The target is a bacterial YbaK/aminoacyl-tRNA synthetase-associated domain-containing protein.

Target sequence: MSFESVKAHFKQWNREDDVMEFETLTATVEQAADTIGVIPARIAKTLSFRGEGEKAILIVAAGDAKIDNKKFRHTFGFKARMLTPDEVLEQTGHVIGGVCPFGLKNEMDVYLDVSMKRFETLFPACGSPNSAIELTCDELFQYSFAKGWVDVCKGWEEAGFRETVVVNNDRL

Starting binder: MLEELARRLRRAAYQAKSPEELQREFYRIFREAEAAEARGEISLEELVAKVGFAHGPGPVDYD

Co-folded model of the target and the binder:
């Protein structure tokens, strides 16, 4: 059902046919990367937290990025607290493995982490643990109705993924 | 206990034949994990972080 709400969401821009549905599951970052055929860092994972007054917030980040407690607190002014599995479904309307900032059951604040700006395109989920869409950072910002970009992650700056392995980066 | 629960969640991700079967398996295992946390045996946040879910709860890394 949440997969259908995401497809309906993308109809606003006639992009519903760009939503991909896979025969294998994409519930973990590594599984999603394997299924889609990209490096884990290009998986745009959507993480959910308690917000102010227990209202949830979503942070979308690169697959290799980890939420840093200190950066989170400096940015939002409160301590990060993970939603429980039941709260995730209740707040977002999406199942674990399919949480994304699209087609949300409840209006909530969405933020995008700068760890994703390393890449031209990324792969967020689309409401089921076997779905994704390829988006640029600008498209992700537009389609998620993001409130802004944040810098609340660690572990992505030393990964070596900044080096392009293909054609365009002979200097590295 | 933590490592066993993490392995079971990961196996569910690879063994489930549909999104619906996956959710039933995740929910069942999370019920066991919640009971273990209530007994003080594990941290649910640490379990979620160890599994590496792509789209779900947001575990925090406390250095």

Every structure here, and every gain, loss or tie in binding, is a computational estimate rather than a measurement.

## Design 1

Problem: What happens when the starting binder takes A13→E in helix 1, L22→V in helix 2 and P57→K in its C-terminal loop?

Solution: Predicted affinity decreases sharply, and no reliable pose emerges. Originally, A13 makes a backbone hydrogen bond to target Q31, L22 meets target L25 and P129, and P57 rests against target M82, V88 and I96. A charged lysine plausibly suits that hydrophobic patch badly, though any of the mutations could contribute.

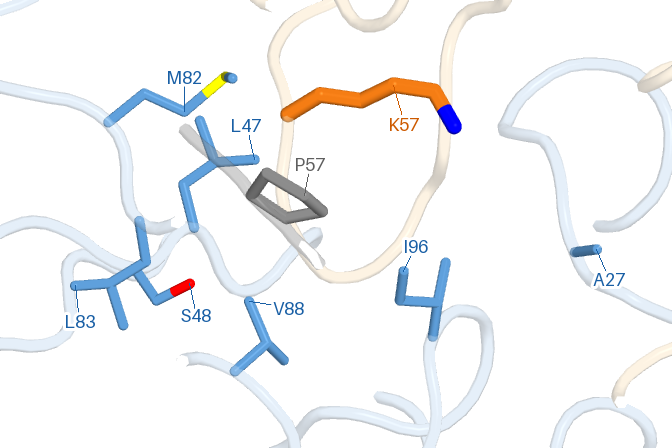
P57→K overlaid on the earlier pose near target M82, V88 and I96, with the old side chain gray, the new one orange and target residues blue. Only one of the repeated predictions is pictured each time, with dashes for its possible hydrogen bonds; some don't hold up in repeat predictions, and the text doesn't count them.

## Design 2

Problem: How does the binder fare with L44→I in helix 3 and the loop mutations G52→Y and P57→L?

Solution: It underperforms in silico. Residue 44 moves from target M82 to T84. Y52 gains target L47, M82 and I96 but gives up glycine's backbone hydrogen bond to V29, while L57 keeps only I96. Binder A54 and H55 also lose hydrogen bonds, suggesting that added bulk unsettles the loop.

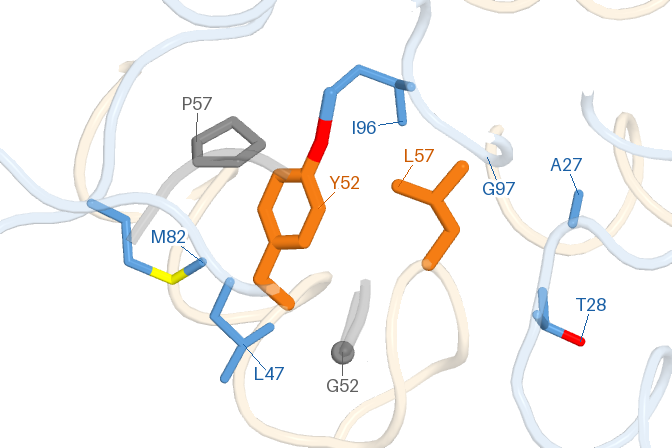
P57→L and G52→Y near target L47, M82 and I96, with the old binder overlaid on the new pose.

## Design 3

Problem: What does F30→A alone do in helix 2?

Solution: Computed binding goes down. Phenylalanine touches target P85 and I96, whereas alanine reaches only P85. Binder Y27 picks up both, but apparently cannot make up for the missing ring.

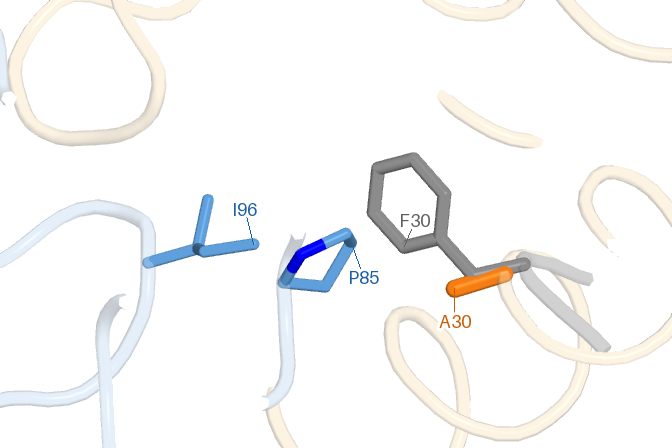
F30→A beside target P85 and I96.

## Design 4

Problem: What follows from F53→Q, G56→I and G58→N, all in the loop?

Solution: This is a far poorer predicted binder, with no dependable placement. F53 had contacted target I96, while the glycines made backbone hydrogen bonds to a target strand, G56 with T46 and S48, and G58 with S48. Such close pairing may leave little room for side chains.

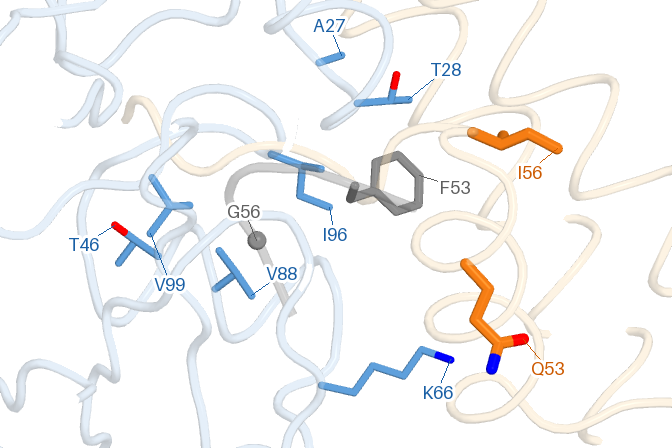
G56→I and F53→Q overlaid on the earlier pose near target T46, I96 and V99.

## Design 5

Problem: What is the effect of Y14→F in helix 1 with L22→F and E34→Q in helix 2?

Solution: Predicted affinity increases, and this design becomes the current lead. Residue 14 keeps target Q31 and adds E30, while the larger F22 adds target A27 to L25 and P129. Q34 has no stable contact but removes a negative charge near target D86. Broader packing and less repulsion could both help, and their shares cannot be separated.

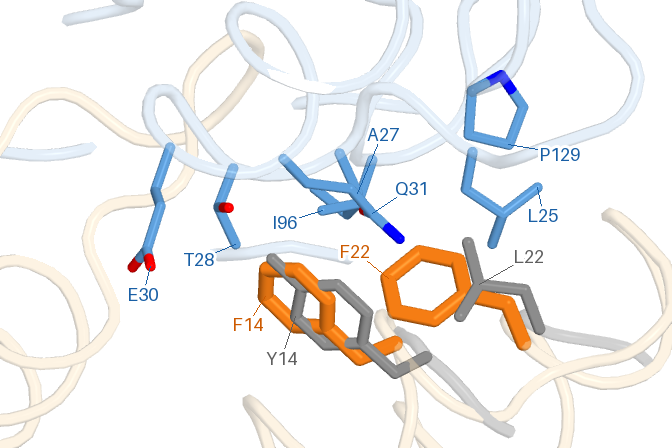
L22→F and Y14→F with target L25, A27, E30, Q31 and P129.

## Design 6

Problem: How does E45→S in helix 3 compare with the current lead?

Solution: It outperforms in silico and is carried forward as the current lead. Glutamate lay against target M82, which serine only grazes. Taking a charge away from that hydrophobic side chain may be the benefit. Meanwhile, binder F53 shifts from target I96 to T28, and binder V60 leaves target I67 and N69.

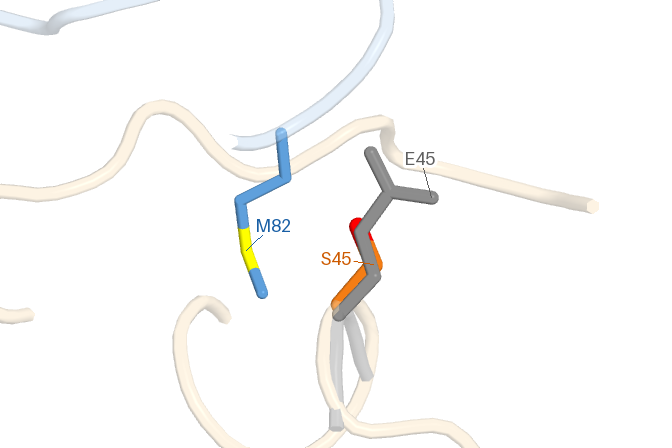
E45→S beside target M82.

## Design 7

Problem: What comes of H55→M in the loop?

Solution: Computed binding goes down steeply. Histidine nestles among target K45, G97, G98, V99 and A125, with a backbone hydrogen bond to G97. Methionine gains A27 but loses K45, A125 and that bond. The flat, polar ring probably fits in a way a flexible chain cannot.

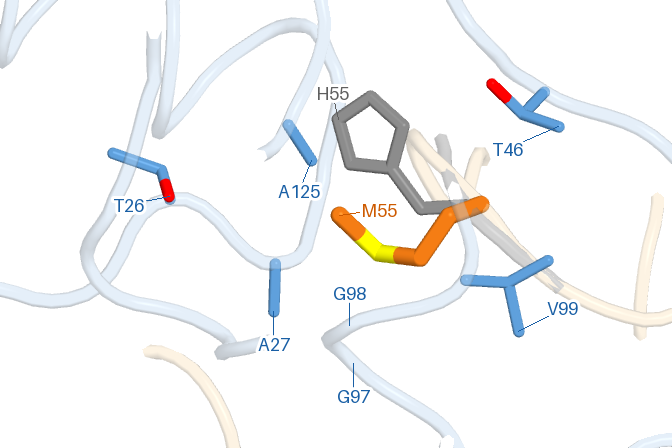
H55→M among target A27, G97, G98, V99 and A125.

## Design 8

Problem: How do the helical mutations A13→G, Y27→W and F30→L fare together?

Solution: The design underperforms badly in silico. G13 retains the bond to target Q31, L30 still touches target P85, and W27 extends from P85 to D86. Binder F26 loses target P85, and binder H55 loses target K45. These modest shifts leave the size of the drop unexplained, although glycine can destabilize a helix.

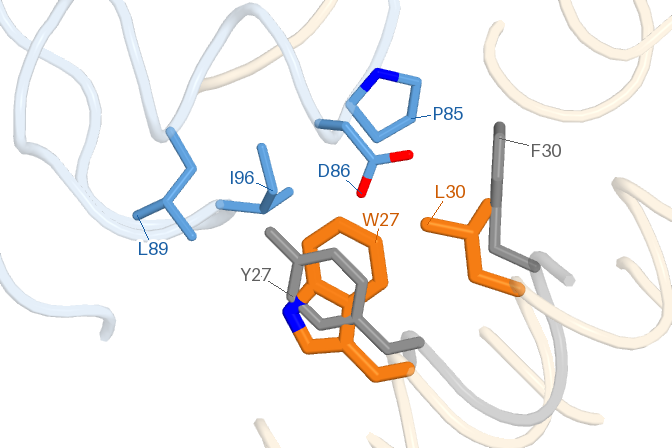
Y27→W and F30→L near target P85, D86 and I96.

## Design 9

Problem: What results from R10→H in helix 1 with F53→L and D61→L in the loop?

Solution: Predicted affinity is essentially unchanged, so the current lead stays. H10 loses the salt bridge to target E30, and residue 53 moves from target T28 to I96. L61 trades target K66 and the K154 salt bridge for a backbone hydrogen bond to N69. The bridges seem dispensable, unless the new contacts offset their loss.

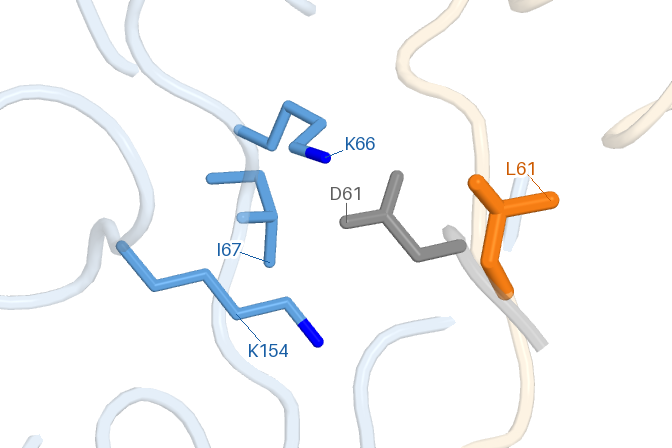
D61→L near target K66, I67 and K154.

## Design 10

Problem: Where do the loop mutations A16→V, F53→M and V60→I leave the binder?

Solution: It is a much poorer predicted binder. Residue 16 only brushes target L25, before and after. M53 exchanges firm contact with target T28 for glancing ones nearby, while residue 60 spreads from target A80 to R81 and M82. The contacts offer no clear cause.

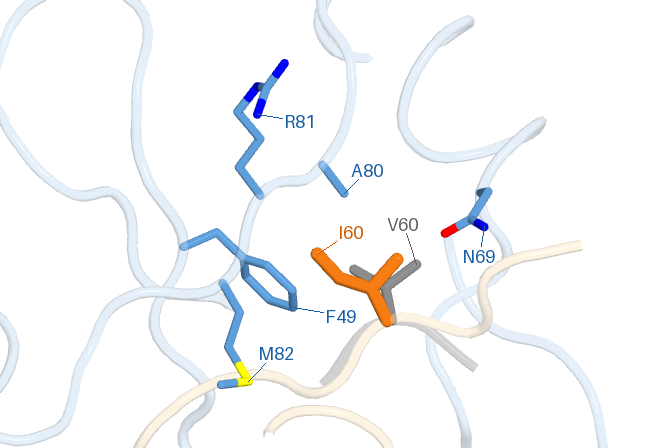
V60→I beside target A80, R81 and M82.

## Design 11

Problem: What does H55→V do on its own?

Solution: Predicted affinity decreases greatly. Valine keeps target G97, G98 and V99 but loses K45, A125 and the G97 hydrogen bond. Binder Q23 also loses its bond to the target I96 backbone. A short, branched side chain seems unable to fill histidine's place.

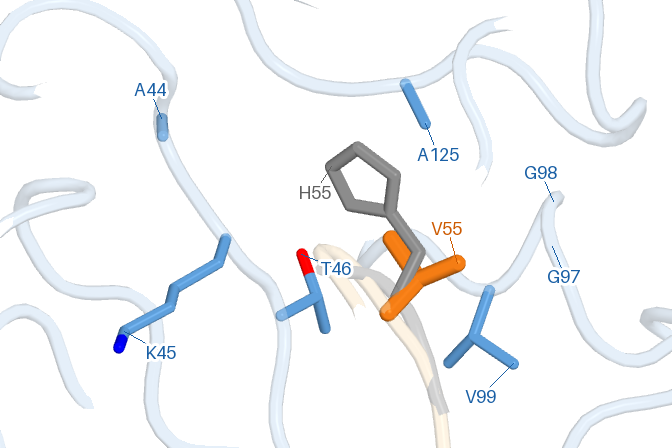
H55→V among target K45, G97, G98, V99 and A125.

## Design 12

Problem: How does the loop respond to G58→M?

Solution: Computed binding goes down by a wide margin. Methionine touches target K45, L47 and F49, but the backbone hydrogen bond to S48 disappears, as does that between binder G56 and target T46. The side chain probably pries the loop off the strand, which would also fit design 4.

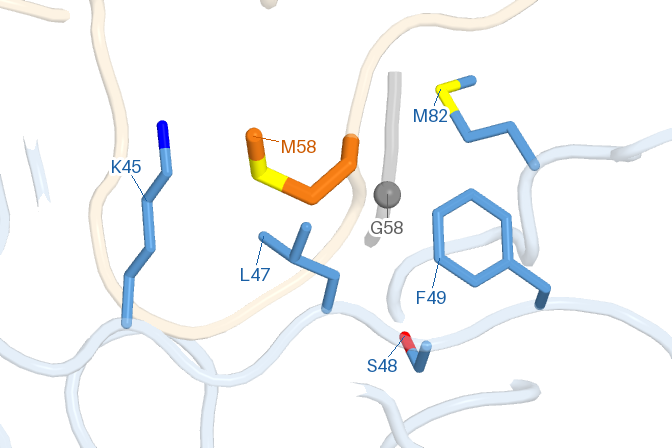
G58→M near target K45, L47, S48 and F49.

## Design 13

Problem: What happens with A16→Y and V60→T in loops and Q23→K in helix 2?

Solution: The design falls far behind in silico. Y16 still only skims target L25, and T60 keeps target A80 while adding a backbone hydrogen bond to N69. K23 retains target V95 but loses glutamine's bond to the I96 backbone, a possible contributor to the drop.

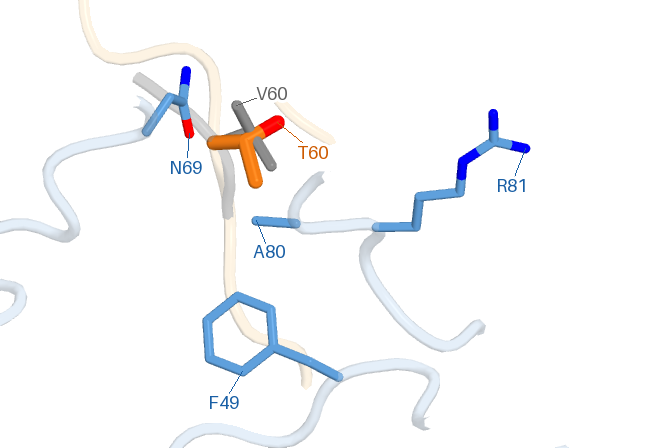
V60→T near target N69 and A80.

## Design 14

Problem: How does the combination of A16→L, P57→K and Y62→W perform?

Solution: Predicted affinity decreases drastically, and the pose is uncertain. In the current lead, A16 grazes target L25, Y62 touches target N69, and P57 sits against target M82, P85, V88 and I96. Lysine at 57, shared with design 1, is the natural suspect but is never tested alone.

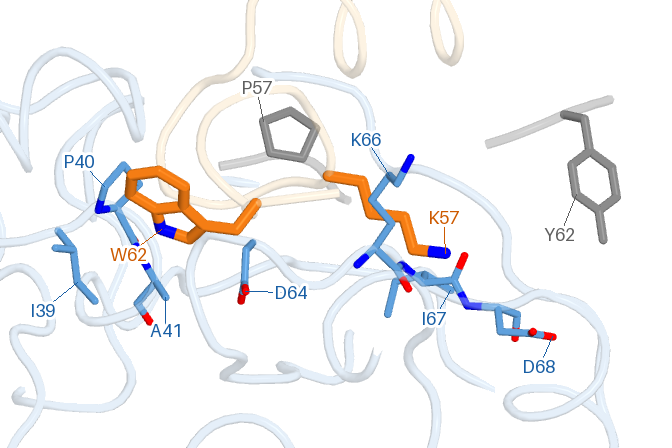
P57→K and Y62→W overlaid on the earlier pose, with target D64, K66, I67 and D68.

## Design 15

Problem: What is the result of A16→L, S45→Y and G58→N?

Solution: This is a far poorer predicted binder, and it cannot be placed reliably. A16 and S45 had only slight contact with target L25 and M82, respectively, whereas G58 bonded to target S48. Given design 12, replacing that glycine could be enough to explain the loss.

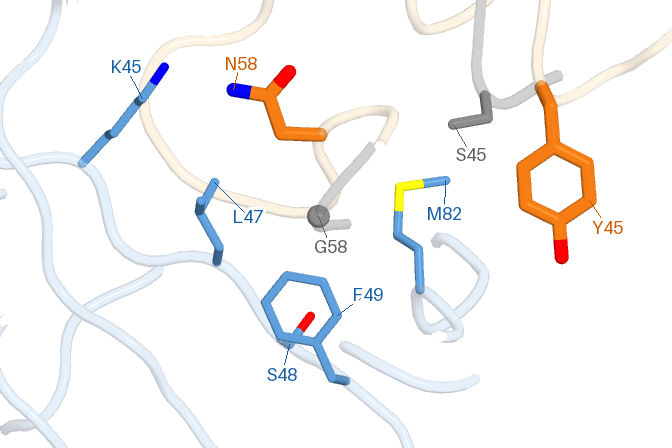
G58→N and S45→Y near target L47, S48, F49 and M82.

## Design 16

Problem: What follows from Q23→H and Q34→G in helix 2 with A54→H in the loop?

Solution: Computed binding goes down heavily, with no trustworthy pose. Q23 had engaged target V95 and I96, and Q34 lightly touched target T84. A54 lay against target T28 and V29, its backbone bonded to A27 and T46. Histidine may be too large for that space, though the other mutations could matter.

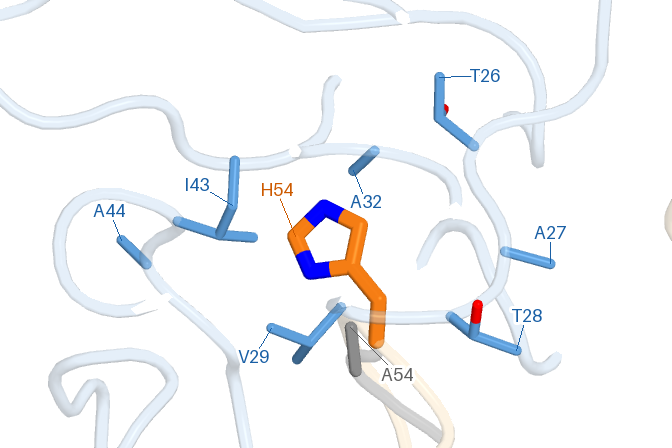
A54→H near target A27, T28 and V29.

## Design 17

Problem: How does H55→Q compare with the current lead?

Solution: It underperforms severely in silico. Glutamine keeps target G97, G98, V99 and A125 and gains a hydrogen bond to the T26 backbone. Yet like methionine and valine, it loses K45 and the G97 bond, suggesting that ring shape matters beyond polarity.

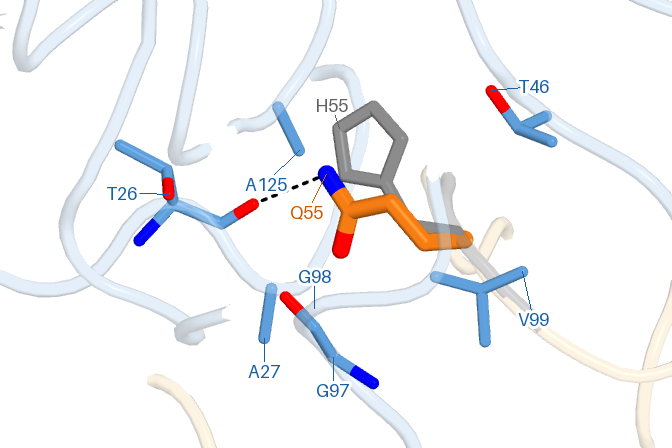
H55→Q among target T26, G97, G98, V99 and A125.

## Design 18

Problem: What do F22→I, V60→M and Y62→F do together?

Solution: Predicted affinity decreases substantially. I22 keeps target P129 but loses L25 and A27. M60 extends from target A80 to R81 and M82, while F62, lacking tyrosine's hydroxyl, loosens from target N69. Reduced packing at 22 would agree with design 5, but is not isolated.

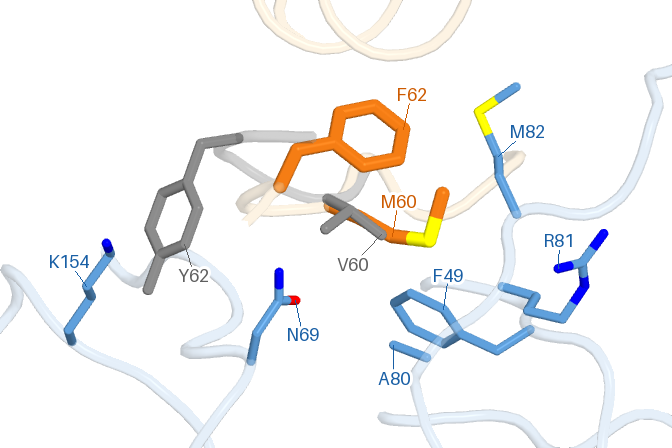
V60→M and Y62→F near target N69, A80, R81 and M82.

## Design 19

Problem: What is the effect of F14→Y, S45→E and the loop mutation P59→I?

Solution: Computed binding goes down markedly. Y14 hydrogen-bonds to the backbone of target Q31 but loses E30. E45 returns to target M82, which I59 also contacts more firmly than proline did. Binder G52 loses its bond to target V29. Restoring glutamate probably costs something, given design 6, and losing proline may loosen the loop.

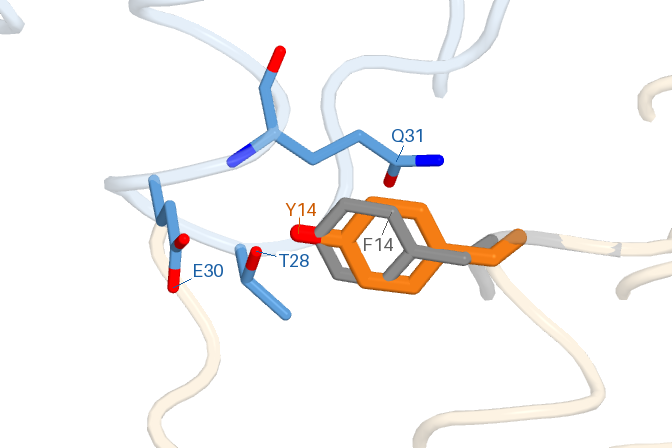
F14→Y near target T28, E30 and Q31.

## What the target wants

Design 6 is the best overall, carrying Y14→F, L22→F, E34→Q and E45→S. It is a far better predicted binder than the start, with a confidently modelled interface.

Final binder: MLEELARRLRRAAFQAKSPEEFQREFYRIFREAQAAEARGEISLSELVAKVGFAHGPGPVDYD

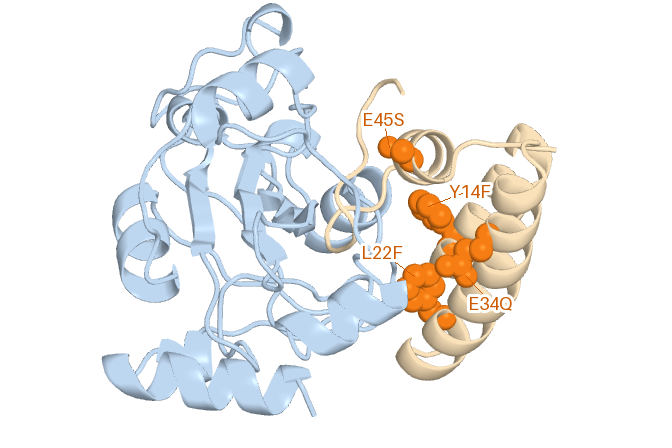
The final complex, with the target pale blue, the binder pale orange and side chains that differ from the start shown as orange spheres.

The predictions favor keeping binder residues 52 to 58 close against the target, with backbone hydrogen bonds to target A27, V29, T46, S48 and G97. Single mutations support histidine at 55 and glycine at 58. Combined mutations suggest, less firmly, glycine at 52 and 56, alanine at 54 and proline at 57.

On the binder's helices, the predictions favor phenylalanine at 14 beside target E30 and Q31, at 22 beside target L25, A27 and P129, and at 30 beside target P85. Glutamine at 23 supplies a bond to target I96. Small, neutral serine suits 45, and neutral glutamine appears to suit 34.

They disfavor bulk in the loop's tight positions, charge against the target's hydrophobic M82 patch, and probably an acid near target D86. Salt bridges from binder positions 10 and 61 look negotiable, and extra side-chain contacts do not appear to repay lost backbone pairing.